The target was the toxin RelG from Actinomycetes.

Target sequence: MTWDVRFSDAALRGLDRLPVRIAQAVIEFITRTLPENPLRMSKPLQRDFEGLRSARRGDYRVFFSLNEEAGTLLVVRIAHRRDAYRPPAPTA

Starting binder sequence: MYDERIVEELLRLVETDEAFRTAWERGGAIDLFIVMTVYYRKRGVSSRTILELHQEVIRRLRAAAAQ

The predicted pose of the binder on its target:
Amino acid sequence: MTWDVRFSDAALRGLDRLPVRIAQAVIEFITRTLPENPLRMSKPLQRDFEGLRSARRGDYRVFFSLNEEAGTLLVVRIAHRRDAYRPPAPTA
Amino acid sequence: MYDERIVEELLRLVETDEAFRTAWERGGAIDLFIVMTVYYRKRGVSSRTILELHQEVIRRLRAAAAQ
């Protein structure tokens, strides 16, 4: 299955906070590796974050949702491992 | 909205610049997005703008390839 990767505003702001080399590595993971098998490469989140999944790439975590009907992988947030367990920033 | 001149420059880069041409010809949309990210982030362009530019340039490259 080929996933169409989309980015939320919060995820795009997260990318802008990263150094270019880190942003490149994170984008490569999100666009090349993660779509190959997103369920195997991630863990479901629970409770207040139901419907989201978290994948790890080095010191960074990628939070995303899957819409199987649309075939989309929506990246909701990108966070450093130190900050990963804080609530996601509001979308705005 | 993206600036039409920037999209035309990108289309030219895909034809003439080794990194852009190779990315598109060998890796398609994904590799092109990665090359664009490195190129435009260094020039102060936001990830949102890069994504919007990518969507449009891919639309045009695919339209040009279709008969």
């Amino acid at each position: 299955m080929t996933w169409d990767v989309r980015f939320s505003d919060a995820a795009l702001r997260g990318l802008d906070r990263l150094p270019v080399r880190i942003a490149q590595a994170v984008i490569e993971f999100i666009t090349r590796t993660l779509p190959e098998n997103p369920l195997r490469m991630s863990k479901p989140l629970q409770r207040d974050f139901e419907g989201l999944r978290s994948a790890r790439r080095g010191d960074y975590r990628v939070f995303f949702s899957l819409n199987e009907e649309a075939g989309t992988l929506l990246v909701v947030r990108i966070a450093h491992r130190r900050d990963a367990y804080r609530p996601p920033a509001p979308t705005a | 909205m993206y600036d039409e001149r920037i999209v035309e420059e990108l289309l030219r880069l895909v034809e003439t610049d080794e990194a852009f041409r190779t990315a598109w010809e060998r890796g398609g949309a994904i590799d092109l997005f990665i090359v664009m990210t490195v190129y435009y982030r260094k020039r102060g362009v936001s990830s949102r703008t890069i994504l919007e530019l990518h969507q449009e340039v891919i639309r045009r490259l695919r339209a040009a390839a279709a008969q």

All structures and outcomes below were computed, so each verdict rests on a prediction and none on an assay.

## Candidate 1: positions 31 and 41

The edits p.Asp31Glu and p.Arg41His both lay in binder helix 3. Asp31 had formed a salt bridge with target Arg32, while Arg41 had hydrogen-bonded to the backbone of target Leu15 and Leu18 and rested against target Asp16 and Val20. Swapped into the starting sequence, the pair severely impaired predicted binding and was not kept.

The candidate could not be placed reliably on the target. Histidine probably lacked arginine's reach, and the longer glutamate may have shifted the salt bridge, but the effects could not be separated.

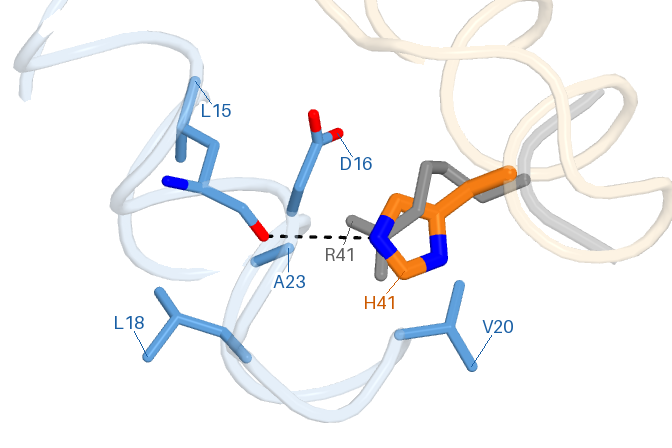
The binder edit p.Arg41His, with the old side chain in gray, the new one in orange, and target Leu15, Asp16, Leu18, Val20 and Ala23 in blue. Dashes in these pictures mark polar contacts in a single prediction; the description keeps to bonds found in a majority of the models.

## Candidate 2: positions 30 and 42

Binder helix 3 received p.Ile30Asp and p.Lys42Leu. Ile30 had lain against target Thr31 and Arg32, and Lys42 had only grazed target Val20. Predicted recognition of the target improved, and this candidate became the parent sequence.

Asp30 touched only target Thr31, while Leu42 settled against target Val20. Pairing leucine with valine plausibly buried nonpolar surface, although either edit could have supplied the gain.

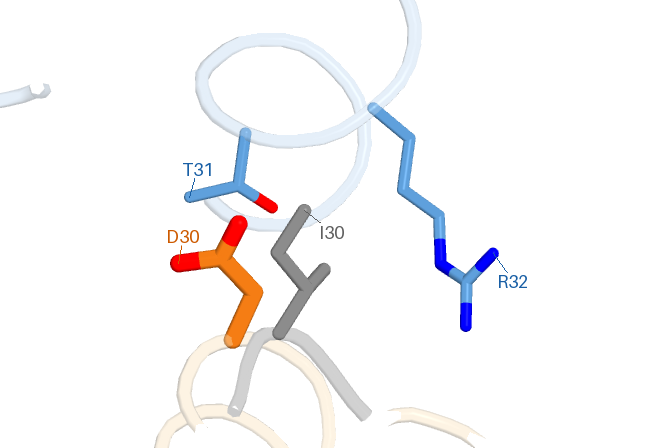
The binder edit p.Ile30Asp beside target Thr31 and Arg32.

## Candidate 3: positions 42 and 47

This candidate combined p.Leu42His with p.Ser47Glu. Binder Leu42 had contacted target Val20. Ser47, in binder helix 4, had touched target Leu12 and Leu15 and hydrogen-bonded to target Asp16 through both backbone and side chain. The edits were predicted to weaken binding greatly, and the parent sequence stood.

No dependable arrangement of the complex emerged. Glutamate may have been repelled by target Asp16, and histidine may have suited the valine less well than leucine had.

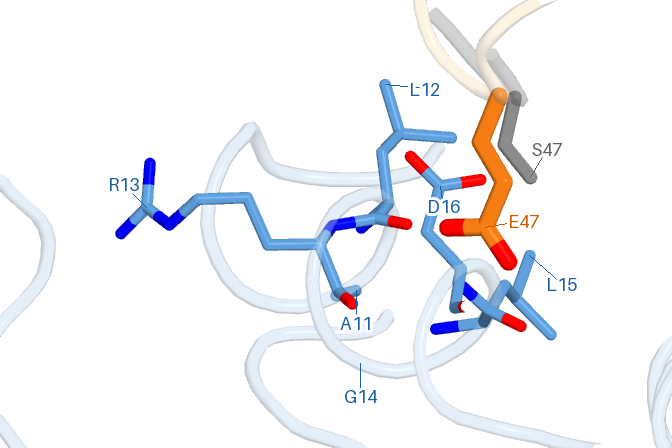
The binder edit p.Ser47Glu, with the candidate laid onto the parent's pose, near target Leu12, Arg13, Leu15 and Asp16.

## Candidate 4: positions 30 and 34

The edits p.Asp30Tyr and p.Ile34Leu replaced binder helix 3 residues that had touched target Thr31 and Glu28, respectively. The candidate's modelled engagement with the target faded, and it was set aside.

Tyr30 lay against target Val5 and Thr31 and hydrogen-bonded to the Val5 backbone. Leu34 met target Gln24, Ile27 and Glu28, while binder Ser47 lost touch with target Leu15. Both new residues had gained partners, so the contacts did not readily explain the decline.

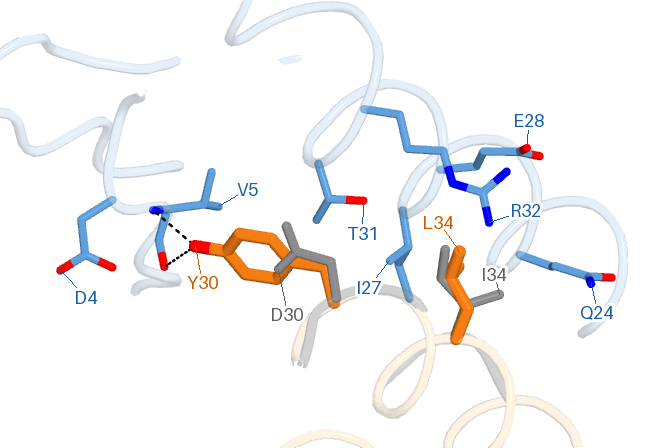
The binder edits p.Ile34Leu and p.Asp30Tyr among target Val5, Gln24, Ile27, Glu28 and Thr31.

## Candidate 5: position 51

In binder helix 4, p.Leu51Tyr replaced a leucine that had rested on target Leu12. The prediction classed it as strongly affinity-enhancing, and it entered the parent sequence.

Tyr51 kept the Leu12 contact, lay against target Phe7 and hydrogen-bonded to that residue's backbone. Elsewhere, binder Ile34 reached target Ile27, and binder Arg41 exchanged a hydrogen bond to the backbone of target Asp16 for a salt bridge with its side chain. Tyrosine probably suited the site because its ring could cover nonpolar surface while carrying a hydroxyl to the target's strand.

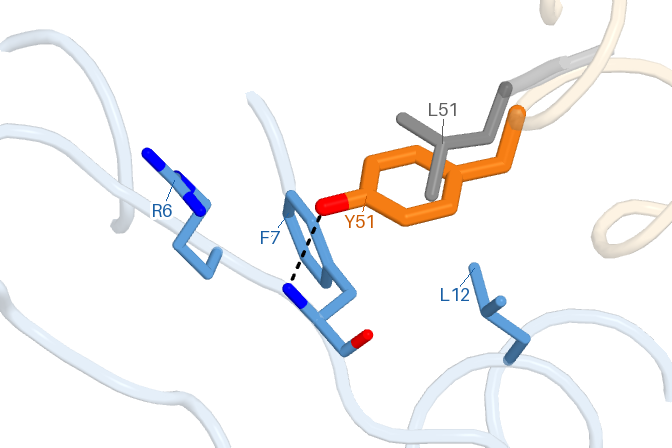
The binder edit p.Leu51Tyr with target Arg6, Phe7 and Leu12.

## Candidate 6: position 33

The edit p.Phe33Met removed a ring in binder helix 3 that had contacted target Phe7 and Ile27. Against the parent sequence, the computed outcome was sharply negative for binding, so Phe33 stayed.

Met33 merely brushed target Ile27. Binder Ile34 traded target Ile27 for Arg32, and binder Arg41 lost its salt bridge. A slender, flexible side chain apparently could not fill the space occupied by the ring.

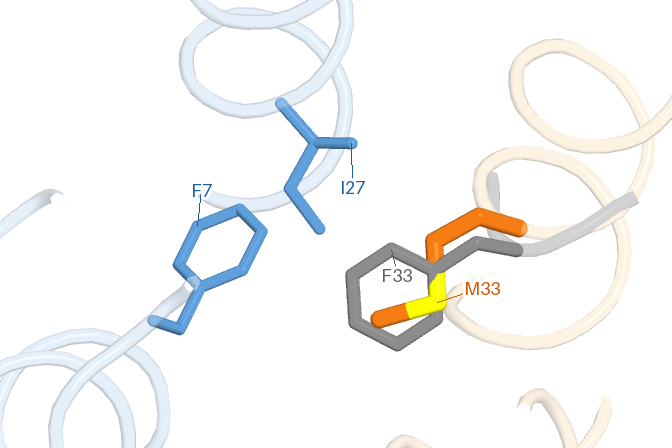
The binder edit p.Phe33Met beside target Phe7 and Ile27.

## Candidate 7: position 47

The edit p.Ser47Asn enlarged the binder serine that had touched target Leu12 and held target Asp16 through backbone and side-chain hydrogen bonds. Placed in the parent sequence, it impaired predicted binding and was dropped.

Asn47 contacted target Leu12 and Leu15 and kept the backbone bond, but the side-chain bond disappeared, as did binder Arg41's salt bridge to the same aspartate. The amide probably could not reproduce the geometry of the short hydroxyl.

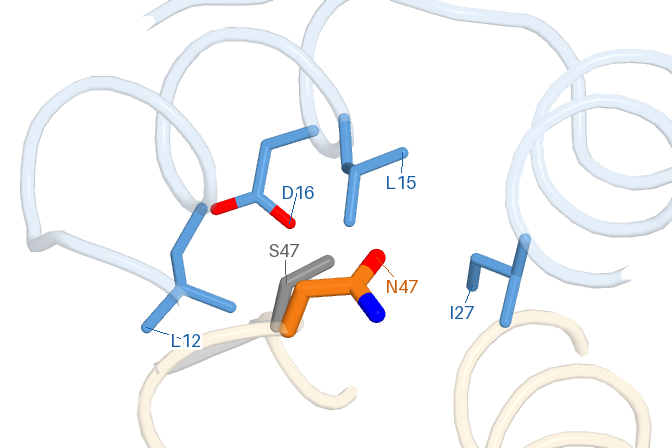
The binder edit p.Ser47Asn with target Leu12, Leu15, Asp16 and Ile27.

## Candidate 8: position 52

In binder helix 4, p.Glu52Asp shortened a residue that had made no lasting contact with the target. Predicted recognition was about equal to that of the parent sequence, which was retained.

Asp52 also found no regular partner. Keeping the same charge away from the interface presumably left the binding surface undisturbed.

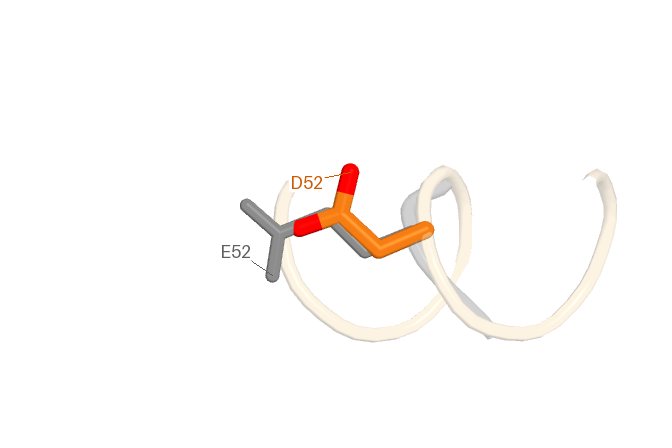
The binder edit p.Glu52Asp, with no target residue close enough to be drawn.

## Candidate 9: position 47

The edit p.Ser47Ala removed the hydroxyl through which binder Ser47, seated against target Leu12, had bonded to target Asp16. It was predicted to impair binding, and serine remained.

Ala47 preserved the Leu12 contact and the backbone hydrogen bond, but the side-chain bond and binder Arg41's salt bridge were again absent. Since a smaller and a larger replacement shared these losses, the missing hydroxyl seemed a likelier cause than size.

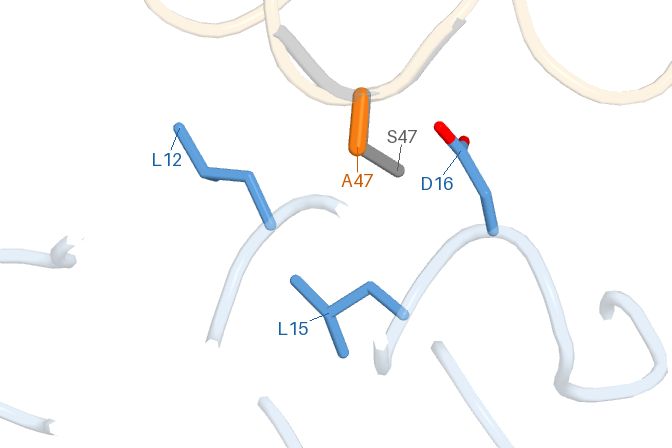
The binder edit p.Ser47Ala near target Leu12, Leu15 and Asp16.

## Candidate 10: positions 30 and 53

Here p.Asp30Tyr was paired with p.Leu53Ser. Binder Asp30 had touched target Thr31, whereas Leu53, in binder helix 4, had no persistent target partner. Modelled engagement with the target intensified, and both edits passed into the parent sequence.

Tyr30 again contacted target Val5 and Thr31 and hydrogen-bonded to the Val5 backbone, while Ser53 stayed out of the interface. The bond to the target's strand offered the simplest explanation, though an indirect effect of Ser53 could not be excluded. The comparison also cast suspicion on p.Ile34Leu in candidate 4.

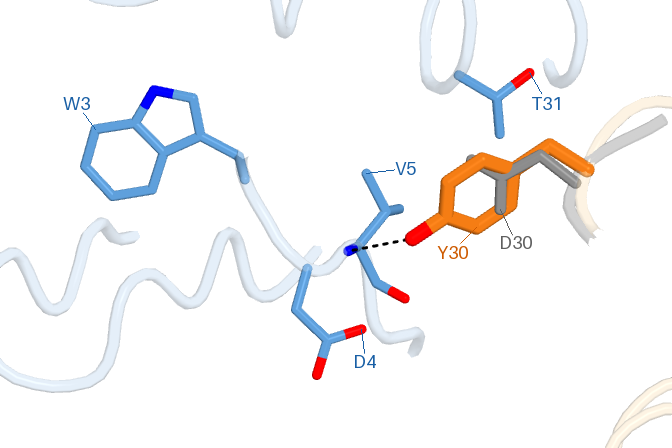
The binder edit p.Asp30Tyr with target Trp3, Asp4, Val5 and Thr31.

## Candidate 11: positions 34 and 47

The edits p.Ile34Thr and p.Ser47Thr came together. Binder Ile34 had leaned on target Ile27 and Glu28, and binder Ser47 had touched target Leu12 and Leu15 while bonding to Asp16. The pair was classed as affinity-reducing in the prediction and was not carried forward.

Thr34 lost target Ile27 but kept Glu28. Thr47 lost target Leu12 but retained Leu15 and the hydrogen bonds to Asp16. With those bonds intact, poorer nonpolar packing at either position was the likely cost.

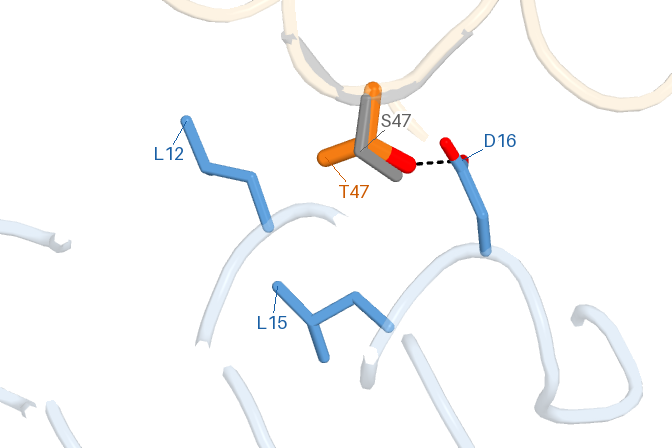
The binder edit p.Ser47Thr beside target Leu12, Leu15 and Asp16.

## Candidate 12: position 48

In binder helix 4, p.Arg48Met replaced an arginine that had formed a salt bridge with target Asp9 and touched target Leu12. The computed outcome was essentially flat for binding, and the parent sequence kept Arg48.

Met48 lay against both target residues without the charge pairing. The salt bridge therefore seemed dispensable when a long side chain preserved the packing, although binder Arg41 also lost its packing against target Asp16.

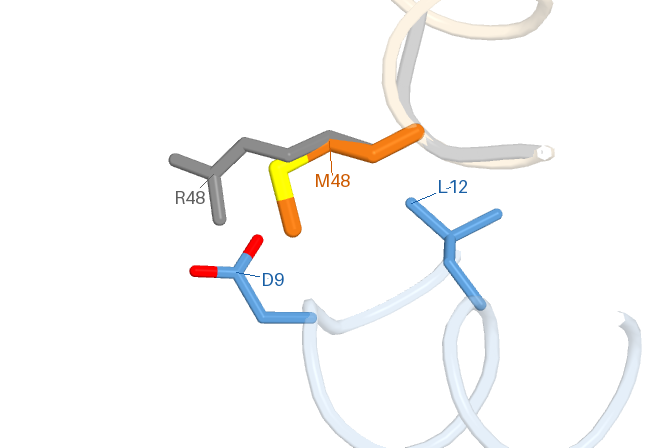
The binder edit p.Arg48Met with target Asp9 and Leu12.

## Candidate 13: position 34

The edit p.Ile34Glu put a charge where binder Ile34 had met target Ile27 and Glu28. Introduced into the parent sequence, it greatly impaired predicted binding and was rejected.

Glu34 touched and hydrogen-bonded to target Gln24, but it lost Ile27 and sat against the like-charged Glu28. Binder Arg41's salt bridge also vanished. Repulsion and lost hydrophobic contact probably outweighed the new hydrogen bond.

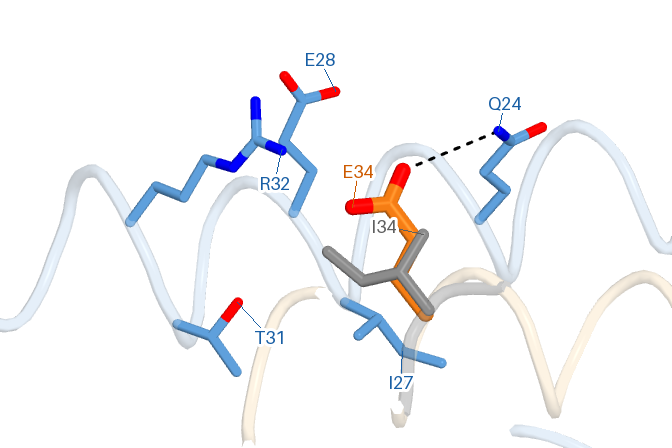
The binder edit p.Ile34Glu among target Gln24, Ile27, Glu28, Thr31 and Arg32.

## Candidate 14: position 41

The edit p.Arg41Phe replaced the binder arginine that had bonded to the backbone of target Leu15 and Leu18, paired with target Asp16 and touched target Val20. Predicted recognition was far poorer than in the parent sequence, which stayed unchanged.

Phe41 lay against target Leu15, Val20 and Ala23 but offered neither charge nor a side-chain hydrogen-bond donor. Nonpolar contact apparently could not substitute for arginine's polar network, a reading consistent with candidate 1.

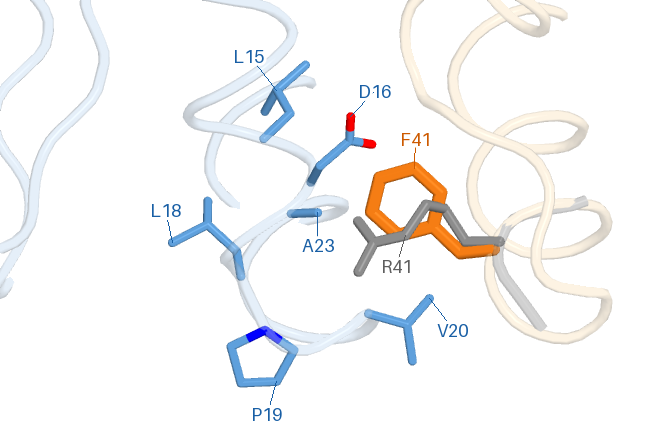
The binder edit p.Arg41Phe with target Leu15, Asp16, Leu18, Val20 and Ala23.

## Candidate 15: positions 30 and 42

This candidate carried p.Tyr30Ala and p.Leu42Lys. Binder Tyr30 had touched target Val5 and Thr31 and bonded to the Val5 backbone, and binder Leu42 had covered target Val20. Modelled engagement faded steeply, and neither edit was kept.

Ala30 scarcely reached target Thr31, and Lys42 held no stable contact, although binder Tyr51 now touched target Arg6. Loosening separate attachments along helix 3 probably caused the decline, with each edit's share unknown.

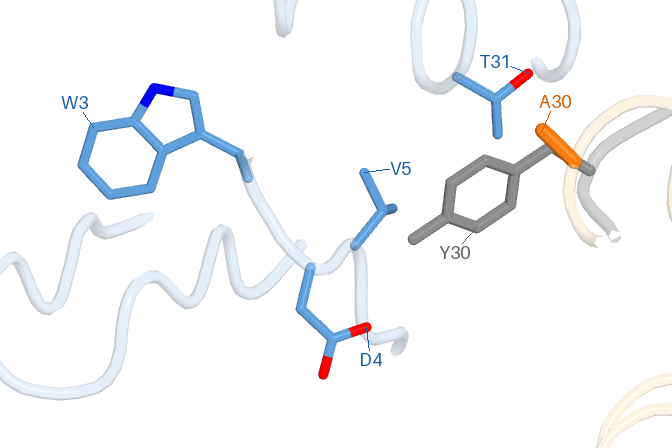
The binder edit p.Tyr30Ala near target Trp3, Asp4, Val5 and Thr31.

## Candidate 16: positions 42 and 51

The edits were p.Leu42Arg and p.Tyr51Leu. Binder Leu42 had rested on target Val20, and binder Tyr51 had contacted target Phe7 and Leu12 while bonding to the Phe7 backbone. Together they were predicted to weaken binding greatly, and the parent sequence stood.

Arg42 and Leu51 touched the same target residues as their predecessors, and binder Arg41 gained a bond to the backbone of target Asp16, but the bond to Phe7 was gone. In the light of candidate 5, that loss probably mattered, although a charge beside target Val20 may have contributed.

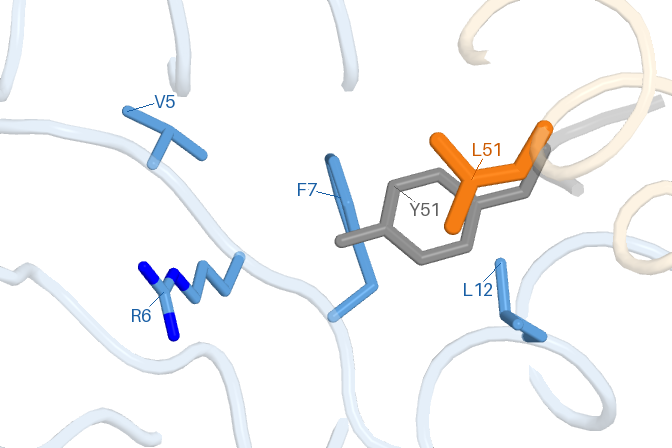
The binder edit p.Tyr51Leu with target Val5, Arg6, Phe7 and Leu12.

## What the predictions favored

Candidate 10 ranked highest, far above the start in predicted binding. It differed from the starting sequence by p.Ile30Tyr, p.Lys42Leu, p.Leu51Tyr and p.Leu53Ser, and its interface was modelled with confidence.

Final binder sequence: MYDERIVEELLRLVETDEAFRTAWERGGAYDLFIVMTVYYRLRGVSSRTIYESHQEVIRRLRAAAAQ

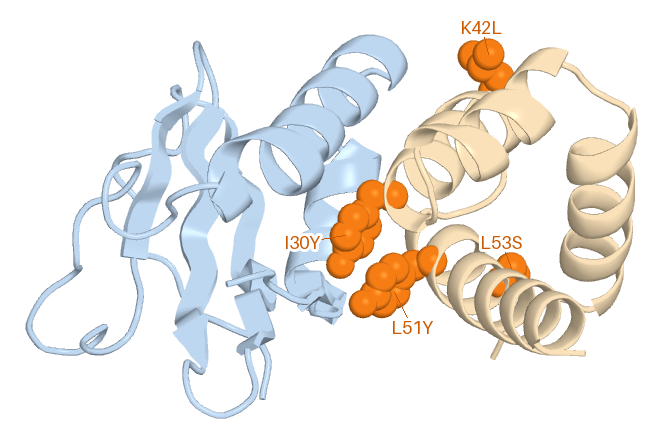
The whole final complex, with the target in pale blue, the binder in pale orange and the side chains that differ from the start as orange spheres.

The predictions favored a binder that covered the target's nonpolar Phe7, Leu12 and Ile27 while hydrogen-bonding to nearby backbone. Single edits gave the firmest support to a phenylalanine ring at binder position 33, tyrosine at 51, and arginine at 41 working with serine at 47 around target Asp16. Isoleucine was the best residue tried at binder position 34. Tyrosine at 30 and leucine at 42 also appeared favorable, though only paired edits supported them. Position 48 tolerated methionine, and position 52 aspartate.

The predictions disfavored an acidic side chain beside target Glu28, and possibly beside target Asp16. They also weighed against giving up the binder's ring at position 33, its hydroxyl at 47 or its arginine at 41, even when the replacement still touched the target.